Biochemist: The target is a DUF7669 domain-containing protein from Bacillales, possibly just one domain of it, and the binder is a 93-residue minibinder.

Target sequence: MNTVTPKRKETCREEILNTAKSIVKEKQLNEFSIGEVLSYMKKNDTTFSSSTISTHISSRCCINSPNHHAVTYSDFERIRAGVYRLLNI

Starting binder: SEEERWRAEEMWMILELFYDDYKNSFSREARRTLRRLIREFERRLRRGEDPGEDLRELARILERIRRENPRLYADEDFRDVLDNFIDQARELA

The predicted pose of the binder on its target:
């Protein structure tokens, strides 16, 4: 453990991606739910709202979402309602 | 289609989270209307009924919330979520 210094705050996308990777590793299965991400991030005192996190997972960061956004990311694929997988493990 | 129902179910779930996140920021009338529409949307989804009219009404109340809350809409996170819902409601309706 070293000195605690202020660090650049992670974006919502970065926090979600790190959370999903932790969940997948812990489960040993490349599947995660919106609920699992919300629970994990709340436990770790996230500053992002539940609806912001959920909209990132289901839309902005999901490759098979409809084209509602000018900018999207290819982080996740929806495999069923509320359940996703990582595209880049 | 099955995929449209599946996506509408997911939209409903996230609308519930949105309502819980922001309900105290809305006018009493907007809050009541949004709560009623989310419940009606859920009920139609559970019954396998067409939620199209609920989605059109949802788009209208969300647009009202946008107009009534300009300071909140200036926040990027709120704006992103709200505009995404409005667009989805119009597309799925």
């Amino acid at each position: 453990m070293n000195t605690v210094t202020p660090k650049r705050k992670e974006t919502c996308r970065e926090e979600i991606l790190n959370t999903a990777k932790s969940i997948v590793k812990e489960k040993q299965l490349n599947e995660f739910s919106i609920g699992e991400v919300l629970s994990y991030m709340k436990k770790n005192d996230t500053t992002f709202s539940s609806s912001t996190i959920s909209t990132h997972i289901s839309s902005r960061c999901c490759i098979n979402s409809p084209n509602h956004h000018a900018v999207t990311y290819s982080d996740f694929e929806r495999i069923r309602a509320g359940v996703y997988r990582l595209l880049n493990i | 289609s099955e995929e449209e129902r599946w996506r509408a179910e997911e939209m409903w779930m996230i609308l519930e989270l949105f309502y819980d996140d922001y309900k105290n920021s809305f006018s009493r009338e907007a809050r009541r209307t949004l709560r009623r529409l989310i419940r009606e949307f859920e009920r139609r989804l559970r019954r396998g009924e067409d939620p199209g009219e609920d989605l059109r009404e949802l788009a209208r109340i969300l647009e009202r919330i946008r107009r009534e809350n300009p300071r909140l809409y200036a926040d990027e996170d709120f704006r992103d979520v709200l505009d995404n819902f409005i667009d989805q409601a119009r597309e799925l309706a």

What is the site like?

Structural biologist: It spans a target helix rich in serine and threonine, from Ser50 to Arg60, a loop from Ser65 to His69, and strands and a turn from Arg78 to Tyr84. The binder meets it with helix 1, which includes positions 6 to 21, and helix 5, which includes 76 to 91. Nothing here is measured in a lab: structures are computed, and each effect is judged from the predicted interface.

Biochemist: The starting binder is our incumbent, the design to beat. What happens with Asp21 to Val and Gln88 to Tyr?

Structural biologist: Predicted binding is greatly reduced, and the variant cannot be placed reliably. Binder Asp21 hydrogen-bonds to the backbone of target Ser50 and Ser51 and to the Ser51 hydroxyl, which valine's side chain cannot do. Gln88 has no lasting contact to lose, so I suspect position 21.

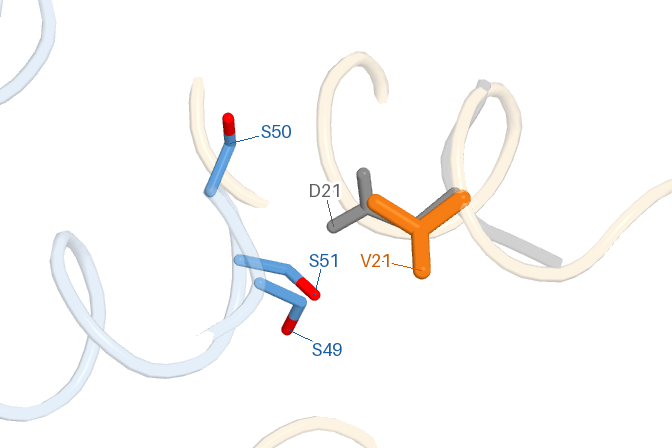
Asp21 to Val, overlaid on the incumbent's pose near target Ser49, Ser50 and Ser51, with the old side chain gray, the new orange and target residues blue. Throughout, dashed lines are the polar contacts of just the one model drawn; only those that persist from model to model count as bonds in the text.

Biochemist: And Ile14 to Tyr, Phe18 to Ser, Asp77 to Thr and Asp80 to Asn?

Structural biologist: Predicted affinity falls sharply, with no dependable binding geometry. In the incumbent, Ile14, Phe18 and Asp77 rest against target Ser54, Ser51 and Thr52 respectively, and Asp80 forms a salt bridge with target Arg60. Tyrosine may crowd the helix, but I cannot separate the mutations.

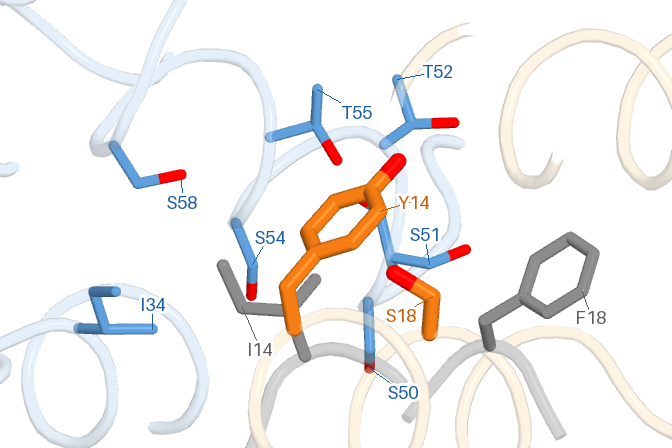
Ile14 to Tyr and Phe18 to Ser, overlaid on the incumbent's pose near target Ser51 and Ser54.

Biochemist: What about Trp6 to Asp with Glu91 to Leu?

Structural biologist: That pair is predicted to boost binding greatly, and the variant becomes the incumbent. Trp6 lay against target Ile79, Arg80 and Ala81. Asp6 stays against the latter two, adding a salt bridge to target Arg78 and hydrogen bonds involving backbone at Arg78 and Ala81. An acid plausibly suits this basic patch. Leu91 also settles against target Pro66, which the glutamate only grazed.

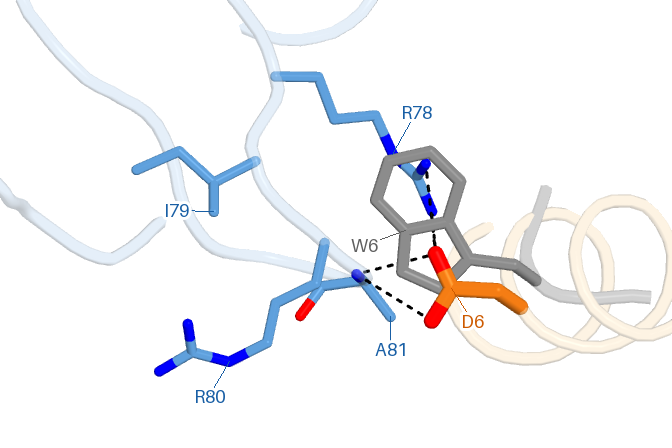
Trp6 to Asp beside target Arg78, Ile79, Arg80 and Ala81.

Biochemist: From there, Asp6 to Ser, Leu17 to Phe, Asp21 to Gln and Gln88 to Met?

Structural biologist: This variant is predicted to bind worse. Ser6 trades the salt bridge to target Arg78 for a hydrogen bond, and Gln21 reaches target Ser49 and Ser51 but loses the backbone bonds. Phe17 keeps leucine's partners and Met88 gains target Pro66, apparently without compensating.

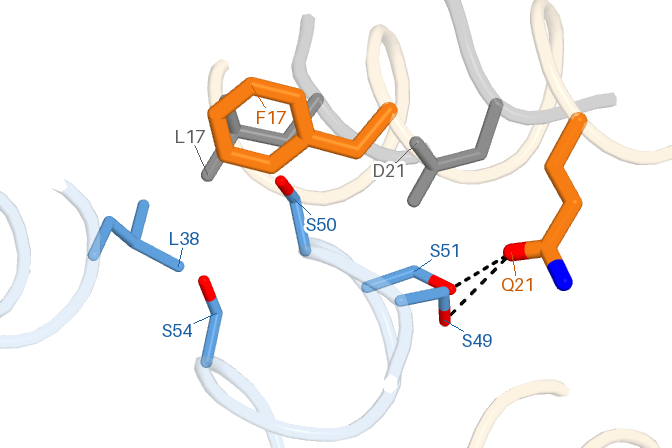
Leu17 to Phe and Asp21 to Gln near target Leu38, Ser49, Ser50 and Ser51.

Biochemist: How about Glu10 to Lys, Leu17 to Ile, Asp80 to Tyr and Asp87 to Phe?

Structural biologist: They are predicted to be severely damaging, leaving the binder's position uncertain. Glu10 pairs with target Arg78 and hydrogen-bonds to target Tyr84 and the Gly82 backbone. Lysine would bring a positive charge to that arginine, a likely problem, though Tyr80 also forfeits the salt bridge to target Arg60.

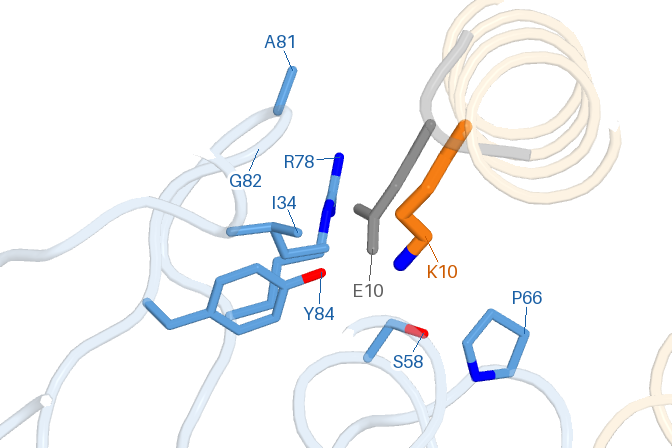
Glu10 to Lys near target Arg78, Ala81, Gly82 and Tyr84.

Biochemist: Take Arg7 to Lys, Ile14 to Val, Asp21 to Asn and Glu76 to Lys.

Structural biologist: Predicted affinity falls steeply, and no trustworthy complex emerges. The incumbent's Arg7 bonds to the backbone of target Asn64, Ile14 touches target Ser54, and Glu76 has no regular partner. Asn21 keeps aspartate's shape without its charge, which may weaken the bonds to the target serines, but it is not tested alone.

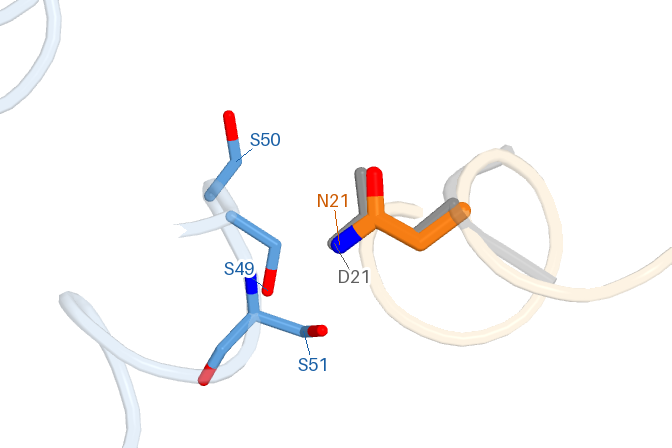
Asp21 to Asn, overlaid on the incumbent's pose beside target Ser49, Ser50 and Ser51.

Biochemist: What comes of Glu3 to Gln, Phe18 to Tyr, Asp77 to Glu and Asp87 to Tyr?

Structural biologist: The variant is predicted to bind far worse. Gln3 stays clear, Tyr18 meets target Ser51 more fully, Glu77 adds a hydrogen bond to target Thr52, and Tyr87 covers target Pro66, Asn67 and His68. Some contacts go, including binder Leu17 with Ser51, but they do not explain so large a drop.

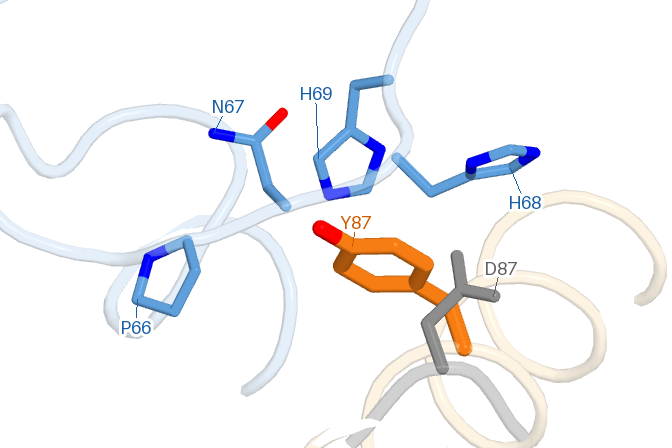
Asp87 to Tyr beside the target loop from Pro66 to His69.

Biochemist: And Glu2 to Gln with Glu63 to Lys, in helix 3?

Structural biologist: Predicted binding is essentially unchanged. Neither position has a persistent target contact before or after, which probably explains why their charges matter little.

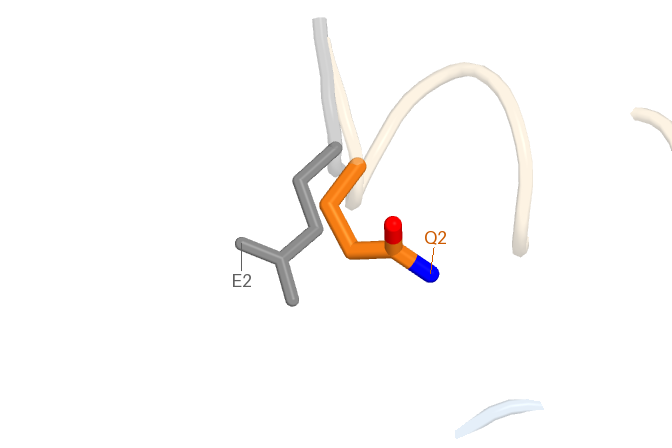
Glu2 to Gln, with no target residue near enough to draw.

Biochemist: What do Ile14 to Thr and Asp87 to Phe do?

Structural biologist: They are predicted to be tolerated, without displacing the incumbent. Thr14 touches target Ser54 as isoleucine did. Phe87 lies along target Pro66, Asn67 and His68, a loop the aspartate only brushed, while binder Asn84 loses its bond to Asn67. Gains and losses may cancel.

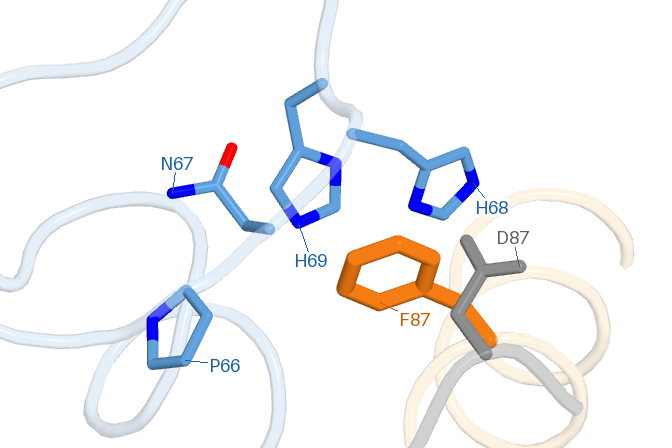
Asp87 to Phe beside target Pro66, Asn67, His68 and His69.

Biochemist: Suppose those two come with Glu9 to Val and Glu10 to Asp?

Structural biologist: Predicted binding is improved, and this variant is the new incumbent. Val9 sits against target Ala81, a small nonpolar partner. The shorter Asp10 retains the links to target Arg78, Gly82 and Tyr84, Thr14 now hydrogen-bonds to target Ser54, and Phe87 meets target Asn67 and His68. Binder Asp6 gives up its salt bridge and backbone bonds. Since Thr14 and Phe87 together were neutral, Val9, Asp10 or both make the difference, perhaps by reseating helix 1.

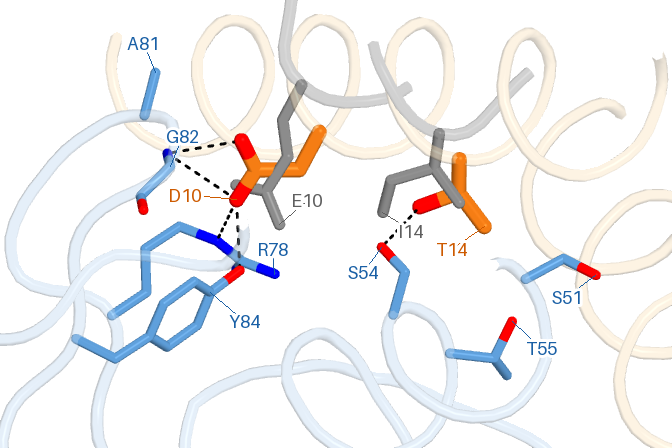
Glu10 to Asp and Ile14 to Thr near target Ser54, Arg78, Gly82 and Tyr84.

Biochemist: On that background, Arg7 to Met, Leu17 to Phe, Arg31 to Ala and Gln88 to Leu?

Structural biologist: Predicted affinity stays about level, so the incumbent stands. Met7 still touches target Pro66, Phe17 keeps target Leu38, Ser50 and Ser51 while adding Ser54, and position 31, in helix 2, remains outside the interface. Leu88 loses glutamine's bond to the Pro66 backbone, which therefore seems dispensable.

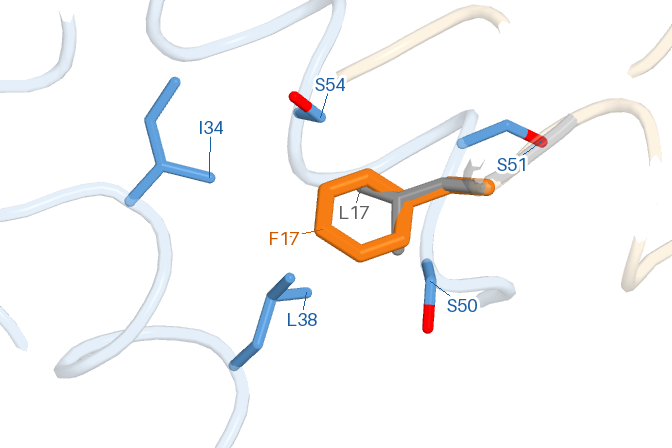
Leu17 to Phe near target Leu38, Ser50, Ser51 and Ser54.

Biochemist: What about Arg7 to Trp, Leu17 to Trp, Asp21 to Gln and Leu91 to Phe?

Structural biologist: These are predicted to diminish binding greatly. Trp7 spreads across the target loop, Trp17 reaches target Ile34, and Phe91 stays on target Pro66. But Gln21 merely touches target Ser49, without aspartate's hydrogen bonds, and binder Thr14 loses its bond to target Ser54. Added bulk seems a poor exchange for those polar contacts.

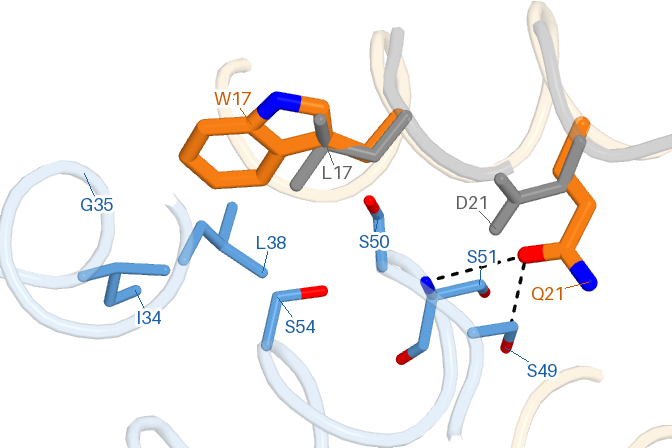
Leu17 to Trp and Asp21 to Gln near target Ile34, Leu38, Ser49 and Ser50.

Biochemist: And Arg7 to Met with Leu91 to Glu?

Structural biologist: Predicted binding is about the same. Met7 keeps target Pro66 and adds Arg78, while Glu91 lets go of Pro66. Restoring this glutamate costs little, hinting that Trp6 to Asp drove the earlier gain, although the background now differs.

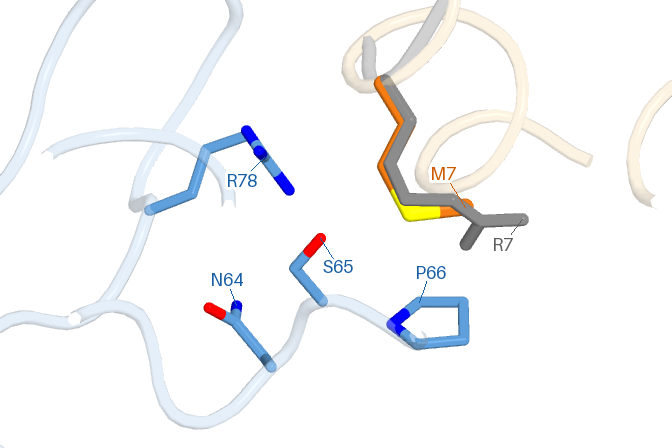
Arg7 to Met near target Pro66 and Arg78.

Biochemist: How do Arg7 to His, Asp77 to Glu, Asp80 to Leu and Leu91 to Val fare?

Structural biologist: The set is predicted to be tolerated, with no clear gain. His7 stays on target Pro66, while Val91 hardly reaches it. Leu80 swaps the salt bridge to target Arg60 for contact with target Thr55 and His69. The longer Glu77 finds a salt bridge to target Arg8 and hydrogen bonds to target Ser49 and Thr52, possibly offsetting that loss.

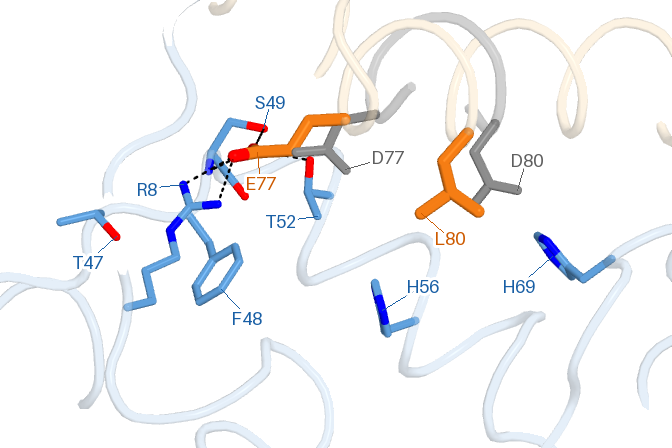
Asp77 to Glu and Asp80 to Leu near target Arg8, Ser49, Thr52 and His69.

Biochemist: What about Asp21 to Ser and Gln88 to Arg?

Structural biologist: Predicted affinity falls a long way. Ser21 only skims target Ser50 and Ser51, and Arg88 drops the bond to target Pro66. Leu88 lost that bond without apparent harm, so position 21 is the likelier cause, though arginine's charge could contribute.

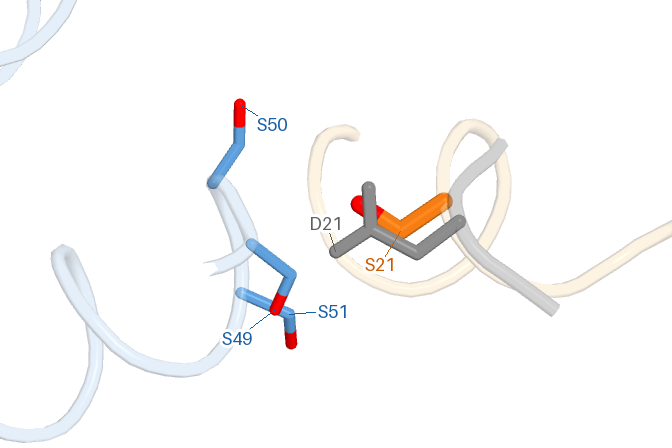
Asp21 to Ser beside target Ser49, Ser50 and Ser51.

Biochemist: Consider Asp10 to Glu, Leu17 to Asn, Ile61 to Leu and Asn84 to His.

Structural biologist: Predicted binding is reduced. Glu10 preserves aspartate's polar links, and Leu61 is away from the target. Asn17, however, loses the hydrophobic contact with target Leu38, and His84 keeps target Thr55 but loses His68, His69 and the hydrogen bond to Ser59. Binder Asp6 regains its salt bridge to target Arg78, evidently not enough.

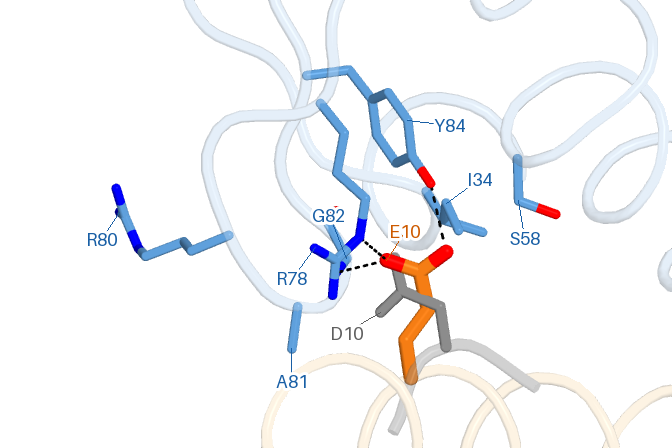
Asp10 to Glu near target Arg78, Ala81, Gly82 and Tyr84.

Biochemist: And Arg7 to Lys with Asp10 to Asn?

Structural biologist: That variant is predicted to bind worse. Lys7 still touches target Pro66. Asn10 keeps the hydrogen bonds to target Gly82 and Tyr84 but loses the salt bridge to Arg78, which binder Glu3 picks up. As position 7 accepts methionine and histidine, the missing charge at 10 is the probable cause.

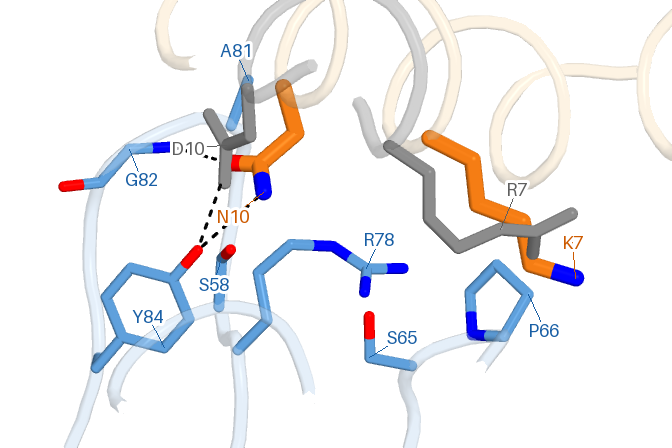
Asp10 to Asn and Arg7 to Lys near target Pro66, Arg78, Gly82 and Tyr84.

Biochemist: What happens with Asp10 to Met, Thr14 to Ser, Asp21 to Gln and Asn84 to Thr?

Structural biologist: They are predicted to be highly damaging, and the binder has no credible placement. In the incumbent these positions hydrogen-bond to target Tyr84, Ser54, Ser51 and Ser59, respectively. Changing them together, and removing both carboxylates, probably disrupts too much at once.

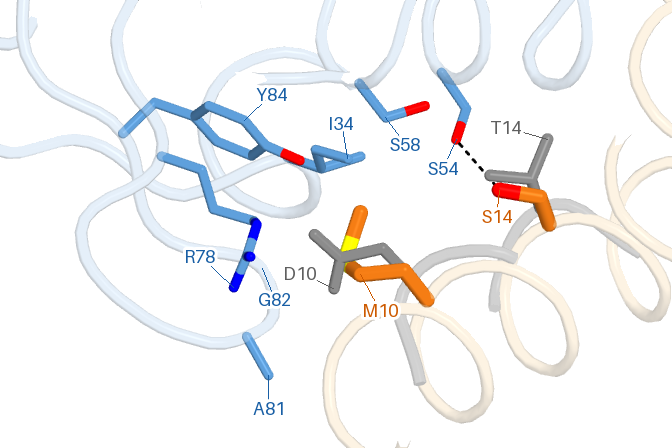
Asp10 to Met and Thr14 to Ser near target Ser54, Arg78 and Tyr84.

Biochemist: And Arg7 to Met with Asp80 to Glu?

Structural biologist: Predicted binding is effectively unchanged. Met7 maintains contact with target Pro66, and Glu80 preserves the salt bridge to target Arg60 and the hydrogen bond to target His69. Either acid seems to fit.

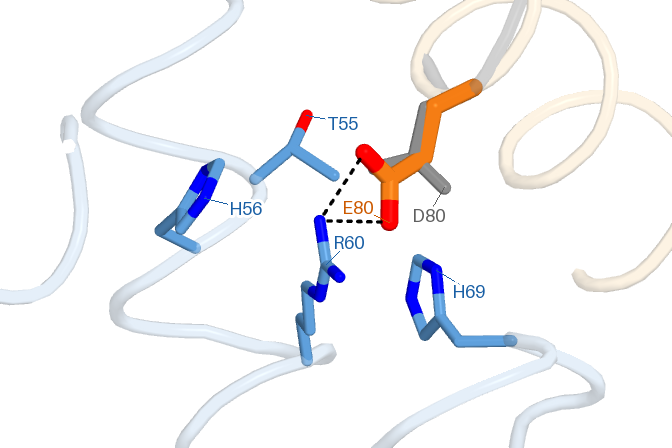
Asp80 to Glu near target Arg60 and His69.

Biochemist: Which design comes out best overall?

Structural biologist: The incumbent carrying Trp6 to Asp, Glu9 to Val, Glu10 to Asp, Ile14 to Thr, Asp87 to Phe and Glu91 to Leu. It is predicted to bind far better than the start, with a confidently modelled interface.

Final binder: SEEERDRAVDMWMTLELFYDDYKNSFSREARRTLRRLIREFERRLRRGEDPGEDLRELARILERIRRENPRLYADEDFRDVLDNFIFQARLLA

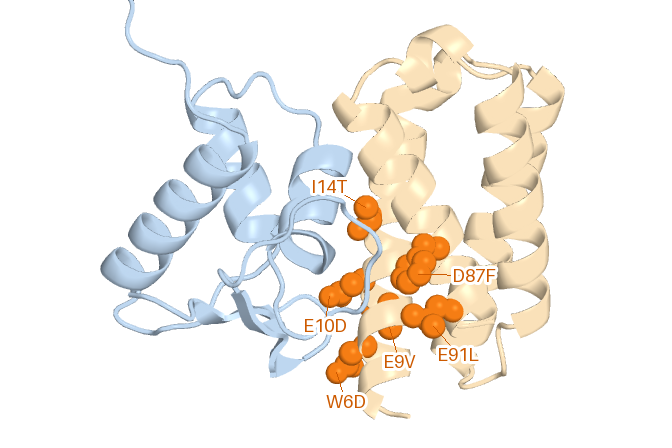
The whole final complex, with the target pale blue, the binder pale orange and side chains that differ from the start as orange spheres.

Biochemist: So what does this target want from a binder?

Structural biologist: The predictions favor two acidic anchors on helix 1. Binder Asp21 holds the backbone of target Ser50 and Ser51, and every variant replacing it is predicted to bind worse, though always with other mutations present. An acid at binder position 10, aspartate in the best design, joins target Arg78, Gly82 and Tyr84.

Around these, they favor Asp6 and Val9 by target Ala81, Thr14 facing target Ser54, and leucine or phenylalanine at 17 against target Leu38. On helix 5, Asn84 bonds to target Ser59, Phe87 meets target Asn67 and His68, and either acid at 80 pairs with target Arg60, though that bridge appears replaceable. Binder positions 7 and 91 are more permissive.

The predictions argue against replacing Asp21, neutralizing or reversing the charge at 10, and adding bulky aromatics at the expense of the hydrogen bonds to the target's serines.